A lone tyrosine stood out at the binding site, on a loop among arginines and nonpolar side chains. The target was a ketosteroid isomerase-related protein from Bradyrhizobium, and the binder was a nanobody. Every structure and every change in binding was computed, not measured.

The target's sequence was: MPSHVDLAKLFLNILGSGNLSSLKDIFSEDIRIEYPGLRAVTGSGKVVLLLKRIFSQFETLRFEALDFIQDGEKLCVTWKNDGRLKTGDAFRNEGATVLHIKNGAIDYVSDYFKYDRKDTQP

The starting nanobody was: QVQLVESGGGLVQAGGSLRLSCAASGSSTRFLNEGWYRQAPGKQRELVAAIGIFGSIKYADSVKGRFTLSRDNAKNTVYLQMNSLKPEDTAVYYCNVDDGTEYWGQGTQVTVSS

A model of the two together, with the target as the first chain:
């Protein structure tokens, strides 16, 4: 059976792959996601659609998992990423993702970003 | 639920400037996309400028170099600075935001006289 660590790495790799449809294979039916600044979303189909809309903005994106902290069904993975937006701009961020994993499926995701984007001038 | 308050439209002579504002209020503090579209009589609604969730900005070719989109995250407000206005910019301008659900403003008229 894949470990919780293996599942978290797979999740991050899928986000960077440009093919997010395979997320449905690792999500529970009633998965809930909390993405910074957005309302929480529940349901595998809705969560996959949301993540597709978020990550379709990248031409390239790669995650590097750093640390894993596990307690029972809960796993926190820290990571950094880098890539290029479809506009051509370079992108990088760092953060943590809290996952709940039950019966080999992710049923909760919450992202926390280390950096905020700067305000744009009015 | 998100509410949008638009302001800043009006009548201006060609070559002049206007600044549109769209303040968003409600449960969302961040959007997948937000910006401005416009619709002239007899034409389809077209993108003017939009900011994606990661801060990238896209402009219509017809407004590049003349219009500047910006965002004040603390006020949850997006601005469209319109410089060097032309009669061809005459349209109803609509604020648009998307948090997983799409919301539109009521529209504000911009009229550029020659």
């Amino acid at each position: 059976m894949p470990s919780h660590v293996d599942l978290a790495k797979l999740f991050l790799n899928i986000l960077g792959s440009g093919n997010l449809s395979s997320l449905k294979d690792i999500f529970s039916e009633d998965i809930r996601i909390e993405y910074p600044g957005l309302r929480a979303v529940t349901g595998s189909g809705k969560v996959v659609l949301l993540l597709k809309r978020i990550f379709s903005q990248f031409e390239t994106l790669r995650f590097e998992a750093l640390d894993f902290i596990q307690d029972g069904e809960k796993l926190c993975v820290t990571w950094k990423n880098d890539g290029r937006l479809k506009t051509g701009d370079a992108f990088r961020n760092e953060g943590a993702t809290v996952l709940h994993i039950k019966n080999g499926a992710i049923d909760y995701v919450s992202d926390y970003f280390k950096y905020d984007r700067k305000d744009t001038q009015p | 639920q998100v509410q949008l308050v638009e302001s800043g439209g009006g009548l201006v002579q060609a070559g002049g400037s206007l600044r549109l504002s769209c303040a968003a209020s409600g449960s969302s503090t961040r959007f997948l996309n937000e910006g401005w579209y416009r619709q002239a009589p007899g034409k389809q609604r077209e993108l003017v400028a939009a900011i994606g969730i990661f801060g990238s900005i896209k402009y219509a070719d017809s407004v590049k170099g003349r219009f500047t989109l910006s965002r004040d995250n603390a006020k949850n407000t997006v601005y469209l600075q319109m410089n060097s206005l032309k009669p061809e910019d005459t349209a109803v301008y609509y604020c648009n935001v998307d948090d997983g659900t799409e919301y539109w403003g009521q529209g504000t008229q911009v009229t550029v006289s020659s």

Residues are numbered sequentially along each chain, with no antibody scheme. Each trial altered the best design so far, the current lead, and was judged against it.

## Trial 1: Position 30

After Arg30→Gln, predicted affinity for the target was reduced. In the nanobody's CDR1, the arginine had rested against target Gly37, their backbones joined by a hydrogen bond. The variant could not be placed reliably, so its contacts offered no explanation. The starting design remained the current lead.

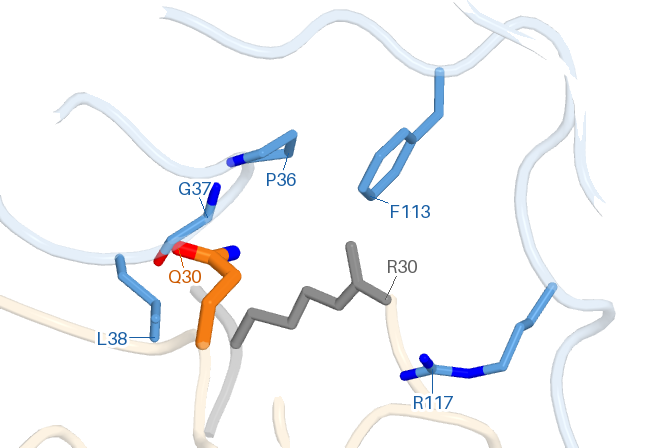
Arg30→Gln is laid onto the earlier pose near target Pro36, Gly37 and Arg117, with the old side chain gray, the new one orange and target residues blue. Only one of the repeated predictions is pictured each time, with dashes for its possible hydrogen bonds; the description keeps to bonds found in a majority of the models.

## Trial 2: Position 100

Gly100→Phe came next, and modelled binding rose. The CDR3 glycine had only grazed target Arg53, whereas the phenylalanine lay against target Val41, Lys46, Leu49 and Leu50. Binder Ile53 also gained contact with target Leu38. The ring probably helped by covering a largely nonpolar patch that glycine could not reach, and the mutation was kept.

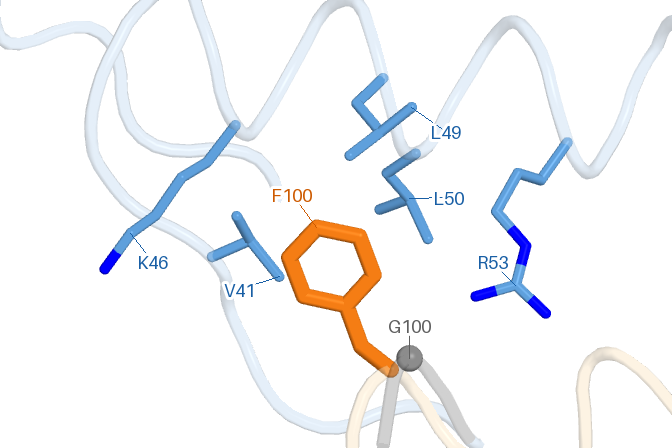
Gly100→Phe is shown with target Val41, Lys46, Leu49, Leu50 and Arg53.

## Trial 3: Position 53

With Ile53→Leu, the design was expected to come out ahead of the current lead. This CDR2 residue still touched target Tyr35 but exchanged target Leu38 for Ile54, while binder Ile51 picked up target Thr120. Since the two side chains are equal in size, the benefit probably came from where they branch. Leucine was carried forward.

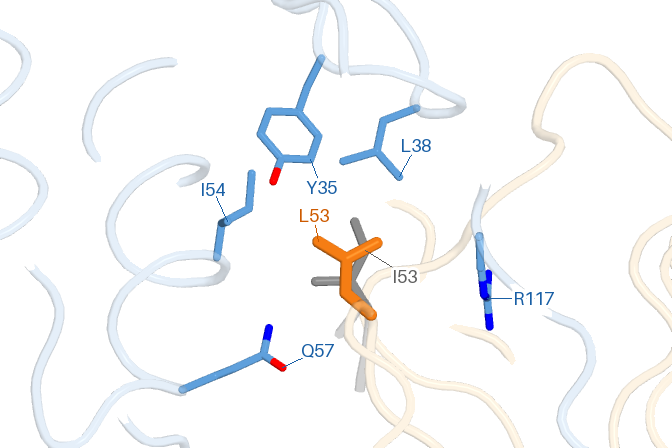
Ile53→Leu appears among target Tyr35, Leu38 and Ile54.

## Trial 4: Position 56

After Ser56→Gln, computed affinity improved. The CDR2 serine had leaned on target Thr87; glutamine preserved that contact and added a hydrogen bond to target Gln57, plausibly thanks to its longer reach. Binder Asp99 also gained a backbone hydrogen bond with target Arg39. This became the current lead.

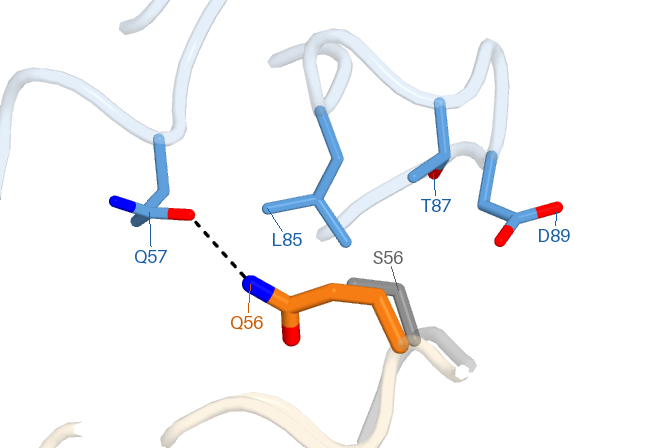
Ser56→Gln is drawn beside target Gln57, Leu85 and Thr87.

## Trial 5: Position 30 again

Arg30→Gln was tried on this newer design, and predicted binding dropped sharply. Locally, glutamine looked comfortable: it kept both contacts with target Gly37, hydrogen-bonded to the backbone of target Pro36 and removed a positive charge near target Arg117.

Elsewhere, however, binder Glu34 lost its salt bridge to target Arg117, binder Ser70 left target Gln121, and binder Arg71 lost its backbone pairing with target Thr120. Those losses may have outweighed the local gain. Arginine stayed.

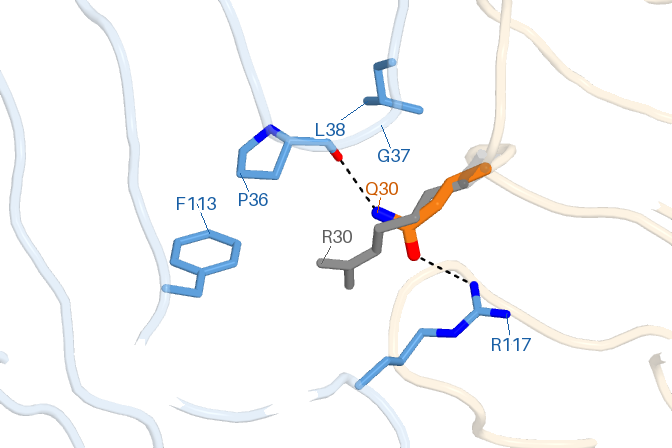
Arg30→Gln is shown with target Pro36, Gly37 and Arg117.

## Trial 6: Position 56 again

Gln56→Tyr was expected to leave the design far behind the current lead. Glutamine had bonded to target Gln57 and touched Thr87, but the variant yielded no trustworthy arrangement with the target. Perhaps a rigid ring was too bulky where serine and glutamine had both fitted. The mutation was discarded.

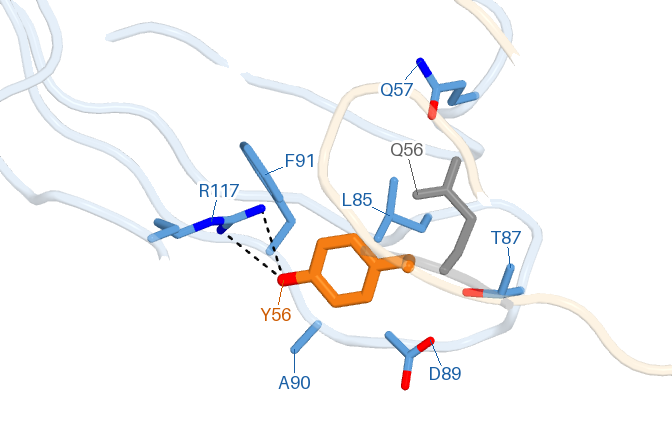
Gln56→Tyr appears near target Gln57, Leu85, Thr87 and Asp89.

## Trial 7: Position 54

After Phe54→Tyr, predicted affinity fell. This CDR2 phenylalanine had nestled among target Ile54, Gln57, Phe58, Leu85 and Phe91. Tyrosine added a hydrogen bond to target Tyr35 but gave up target Ile54, and binder Asn73 lost its bond to the backbone of target Arg117. The new bond apparently did not repay the cost of fitting a hydroxyl into a mostly nonpolar pocket, so phenylalanine remained.

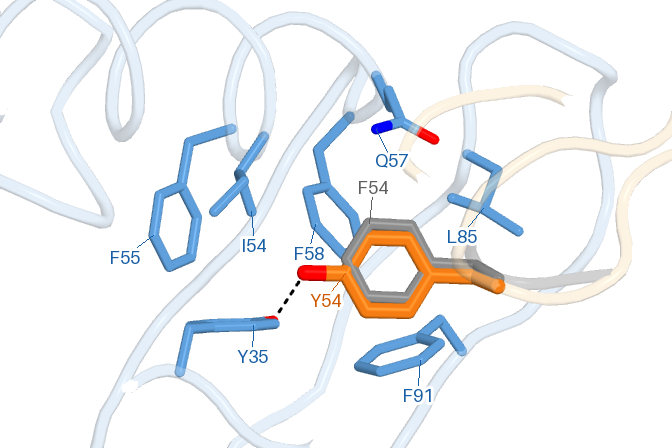
Phe54→Tyr is drawn among target Tyr35, Ile54, Phe58, Leu85 and Phe91.

## Trial 8: Position 101

Thr101→Pro was tried, and modelled binding rose greatly. In CDR3, threonine's hydrogen bond to target Arg39 gave way to a faint touch on target Arg53. Binder Leu32 and Leu53 each gained a backbone hydrogen bond with target Gln57, and binder Arg30 bonded to the backbone of target Pro36. Meanwhile, binder Thr29, Glu34 and Ser70 lost their respective links to target Gly37, Arg117 and Gln121.

Proline's own contact could hardly explain such a gain. By restricting the backbone, it may have favored a better seating of the whole nanobody. It joined the current lead.

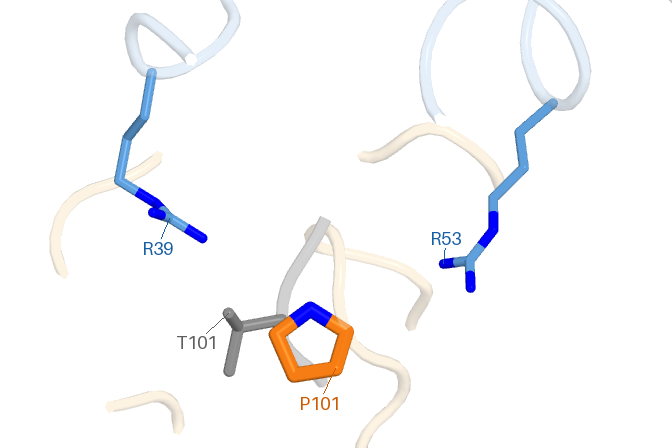
Thr101→Pro is shown with target Arg39 and Arg53.

## Trial 9: Position 99

With Asp99→Phe, the design was predicted to trail the current lead by a wide margin. The CDR3 aspartate had held target Arg39 through a salt bridge and a backbone hydrogen bond. Phenylalanine found no lasting partner, and binder Arg30 lost its bond to target Pro36. Trading polar contacts for an idle ring probably caused the damage, and the mutation was dropped.

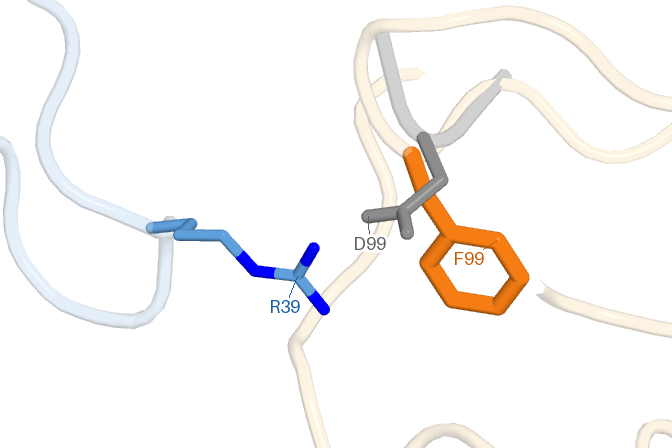
Asp99→Phe appears beside target Arg39.

## Trial 10: Positions 29 and 99

After Thr29→Tyr/Asp99→Gln, computed affinity improved. In CDR1, threonine had merely brushed target Gly37, while tyrosine lay against target Leu38 and Arg39. In CDR3, glutamine surrendered aspartate's salt bridge and backbone bond, scarcely reaching that same arginine. Binder Phe54 gained a backbone hydrogen bond with target Arg117.

New packing may have compensated for the lost charge pair, but neither mutation was tried alone, so neither could take the credit. Both were carried forward.

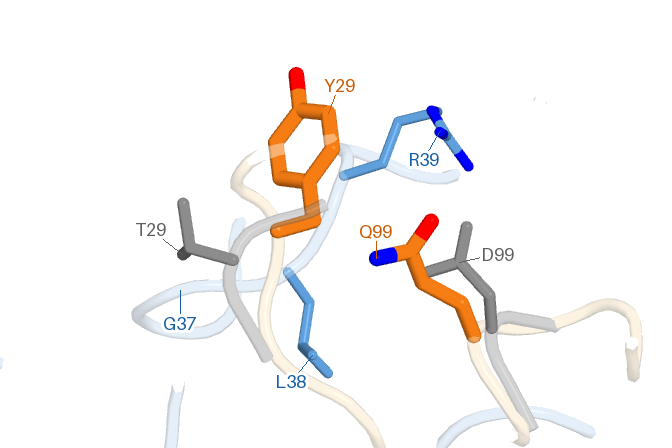
Thr29→Tyr/Asp99→Gln is drawn with target Gly37, Leu38 and Arg39.

## Trial 11: Position 29 again

Tyr29→Ile followed, and predicted binding dropped. Tyrosine's contacts with target Leu38 and Arg39 disappeared with nothing stable in their place, as did the backbone bond between binder Phe54 and target Arg117. The shorter, branched side chain seemed unable to reach the target loop, much as threonine had struggled to. Tyrosine was retained.

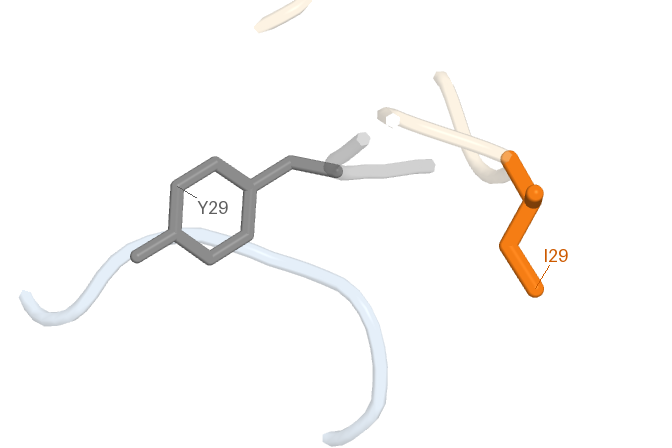
Tyr29→Ile is shown with the old binder laid onto the new pose and no target residue close enough to draw.

## Trial 12: Position 32

Leu32→Gly was expected to finish far behind the current lead. This CDR1 leucine had pressed against the target's helical Leu50, Arg53 and Ile54, with a backbone hydrogen bond to target Gln57. The variant had no dependable placement. Glycine presumably removed important nonpolar packing and may have loosened the loop, and it was rejected.

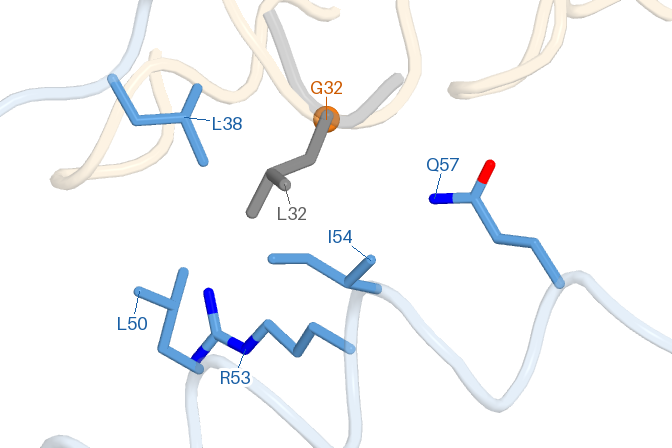
Leu32→Gly is laid onto the earlier pose beside target Leu50, Arg53, Ile54 and Gln57.

## Trial 13: Position 54 again

After Phe54→Gln, modelled affinity was reduced. Glutamine still touched target Phe58, Leu85 and Phe91 and kept the backbone bond to Arg117, but it lost target Ile54 and Gln57. Together with the tyrosine result, this suggested a pocket that preferred a wholly nonpolar ring. The current lead stood.

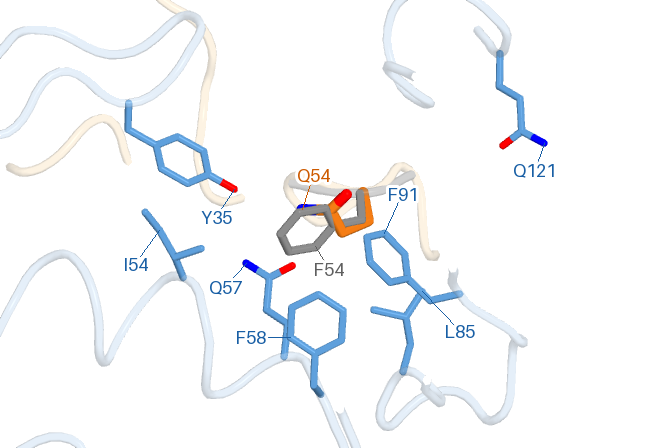
Phe54→Gln appears among target Ile54, Gln57, Phe58, Leu85 and Phe91.

## Trial 14: Position 32 again

Leu32→Asn was tried, and computed binding fell steeply. As with glycine, the variant's position on the target was uncertain. Asparagine roughly resembles leucine in shape but is polar, so the surface around target Leu50 and Ile54 probably needed nonpolar character as well as bulk. Leucine stayed.

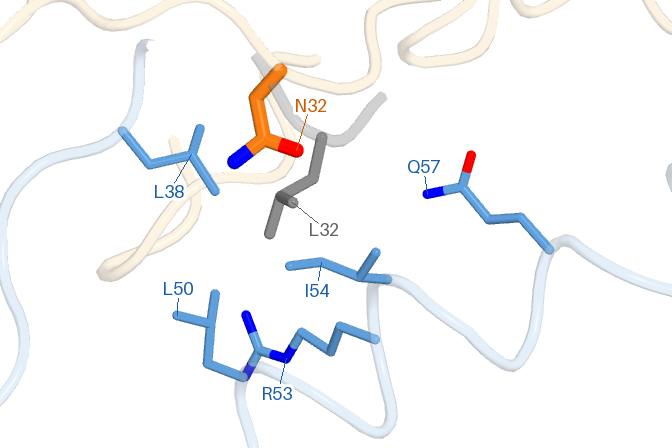
Leu32→Asn is laid onto the earlier pose near target Leu50, Arg53 and Ile54.

## Trial 15: Position 31

With Phe31→Trp, the design was predicted to fall far short of the current lead. The CDR1 phenylalanine had rested on target Pro122, whereas tryptophan made no persistent contact. Its neighbor, binder Arg30, lost a salt bridge to target Asp116 and now lay near the like-charged target Arg117. Binder Phe54 also lost its backbone bond to that arginine. The larger ring may have displaced the loop, and it was not kept.

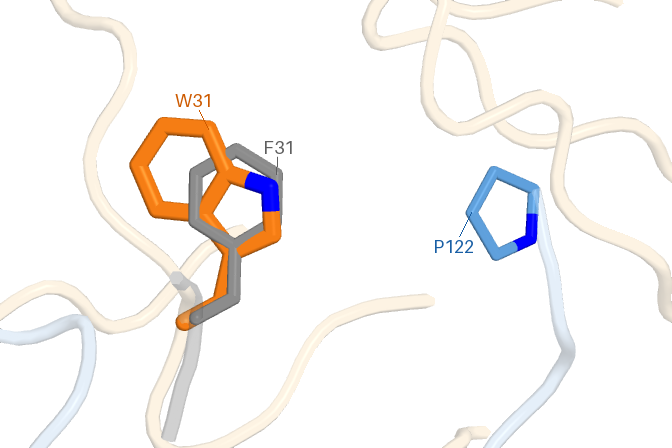
Phe31→Trp is drawn beside target Pro122.

## Trial 16: Position 52

After Gly52→Thr, predicted affinity was greatly reduced. The CDR2 glycine had hardly met target Gln57, and threonine hydrogen-bonded to it, but binder Leu32 and Leu53 both lost their backbone bonds to that glutamine. Target Arg117 switched its backbone partner from binder Phe54 to Leu53 and came close to binder Arg30, while binder Gln56 gained a bond to target Asp89.

The added side chain apparently disrupted a network worth more than the new bonds. Glycine remained.

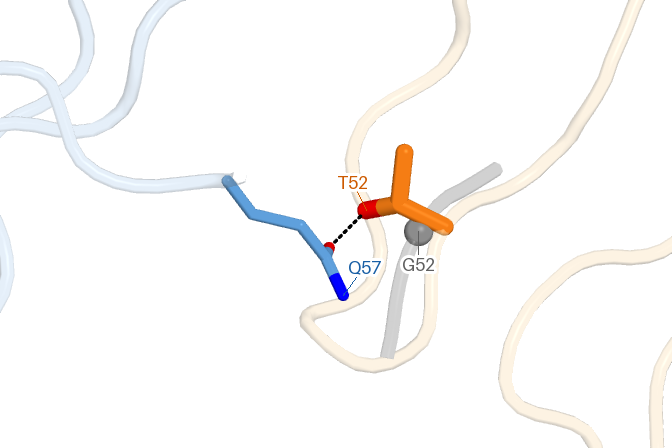
Gly52→Thr is shown with target Gln57.

## Trial 17: Position 51

Ile51→Tyr was tried, and modelled binding held about steady. By now this CDR2 isoleucine had no consistent target contact, and tyrosine only skimmed target Asp119. Binder Arg71 gained a salt bridge to that aspartate, while binder Phe54 lost contact with target Gln57. These changes may have cancelled out, and the current lead kept isoleucine.

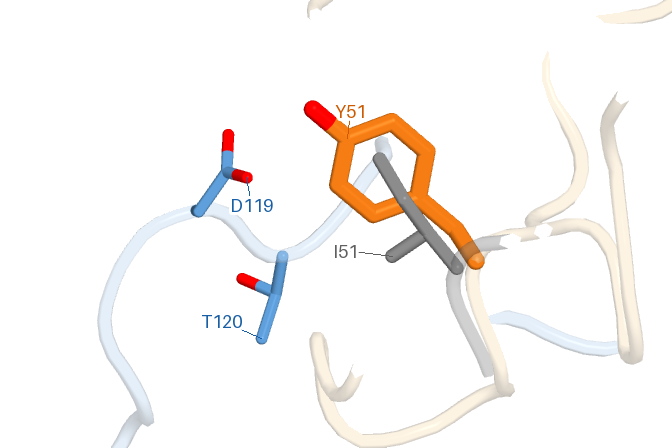
Ile51→Tyr appears near target Asp119 and Thr120.

## Trial 18: Position 99 again

Gln99→Lys was expected to come out behind the current lead. Glutamine's contact with target Arg39 had been marginal, and lysine made no stable contact at all. Repulsion between the two positive charges was a plausible cause. Glutamine was retained.

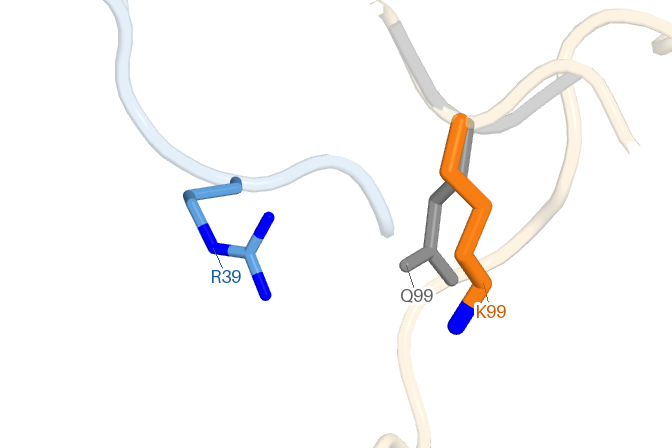
Gln99→Lys is drawn beside target Arg39.

## The resulting design

The best design emerged from trial 10 and carried Thr29→Tyr/Ile53→Leu/Ser56→Gln/Asp99→Gln/Gly100→Phe/Thr101→Pro. It was predicted to bind far better than the start, with a confidently modelled interface.

Its sequence was: QVQLVESGGGLVQAGGSLRLSCAASGSSYRFLNEGWYRQAPGKQRELVAAIGLFGQIKYADSVKGRFTLSRDNAKNTVYLQMNSLKPEDTAVYYCNVDQFPEYWGQGTQVTVSS

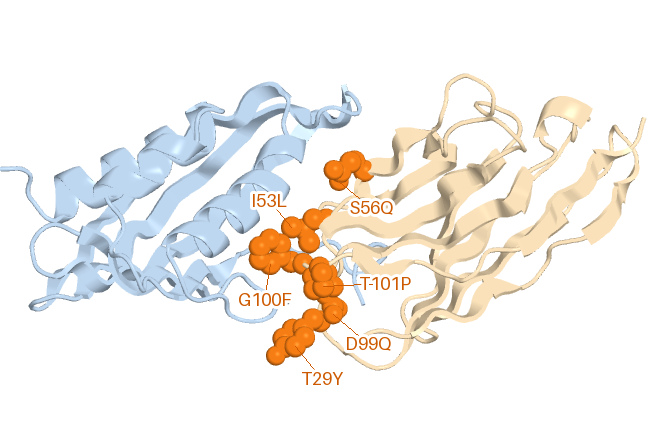
The whole final complex is shown with the target pale blue, the binder pale orange and the side chains that differ from the start as orange spheres.

So what did this target want? The predictions favored well-fitted nonpolar side chains: binder Leu32 and Phe100 on the helical surface around target Leu50, binder Leu53 against target Tyr35 and Ile54, and binder Phe54 in the pocket lined by target Phe58, Leu85 and Phe91. In CDR1 they also favored Tyr29 over target Leu38 and Arg39, and binder Phe31 against target Pro122.

Polar contacts surrounded that packing. Target Gln57 bonded to binder Gln56 and the backbones of binder Leu32 and Leu53. Binder Arg30 paired with target Asp116, while binder Asp98 and Asn73, neither ever varied, engaged target Arg53 and the backbone of target Lys118, respectively. Binder Gly52 and Pro101 were favored despite little contact, probably for the loop shapes they allowed.

On the binder, the predictions argued against polar replacements at 32 and 54, shrinking 29 or 32, giving up arginine at 30, adding bulk at 31 or 52, tyrosine at 56, and phenylalanine or lysine at 99. They rewarded a new hydrogen bond most dependably when the surrounding contacts survived.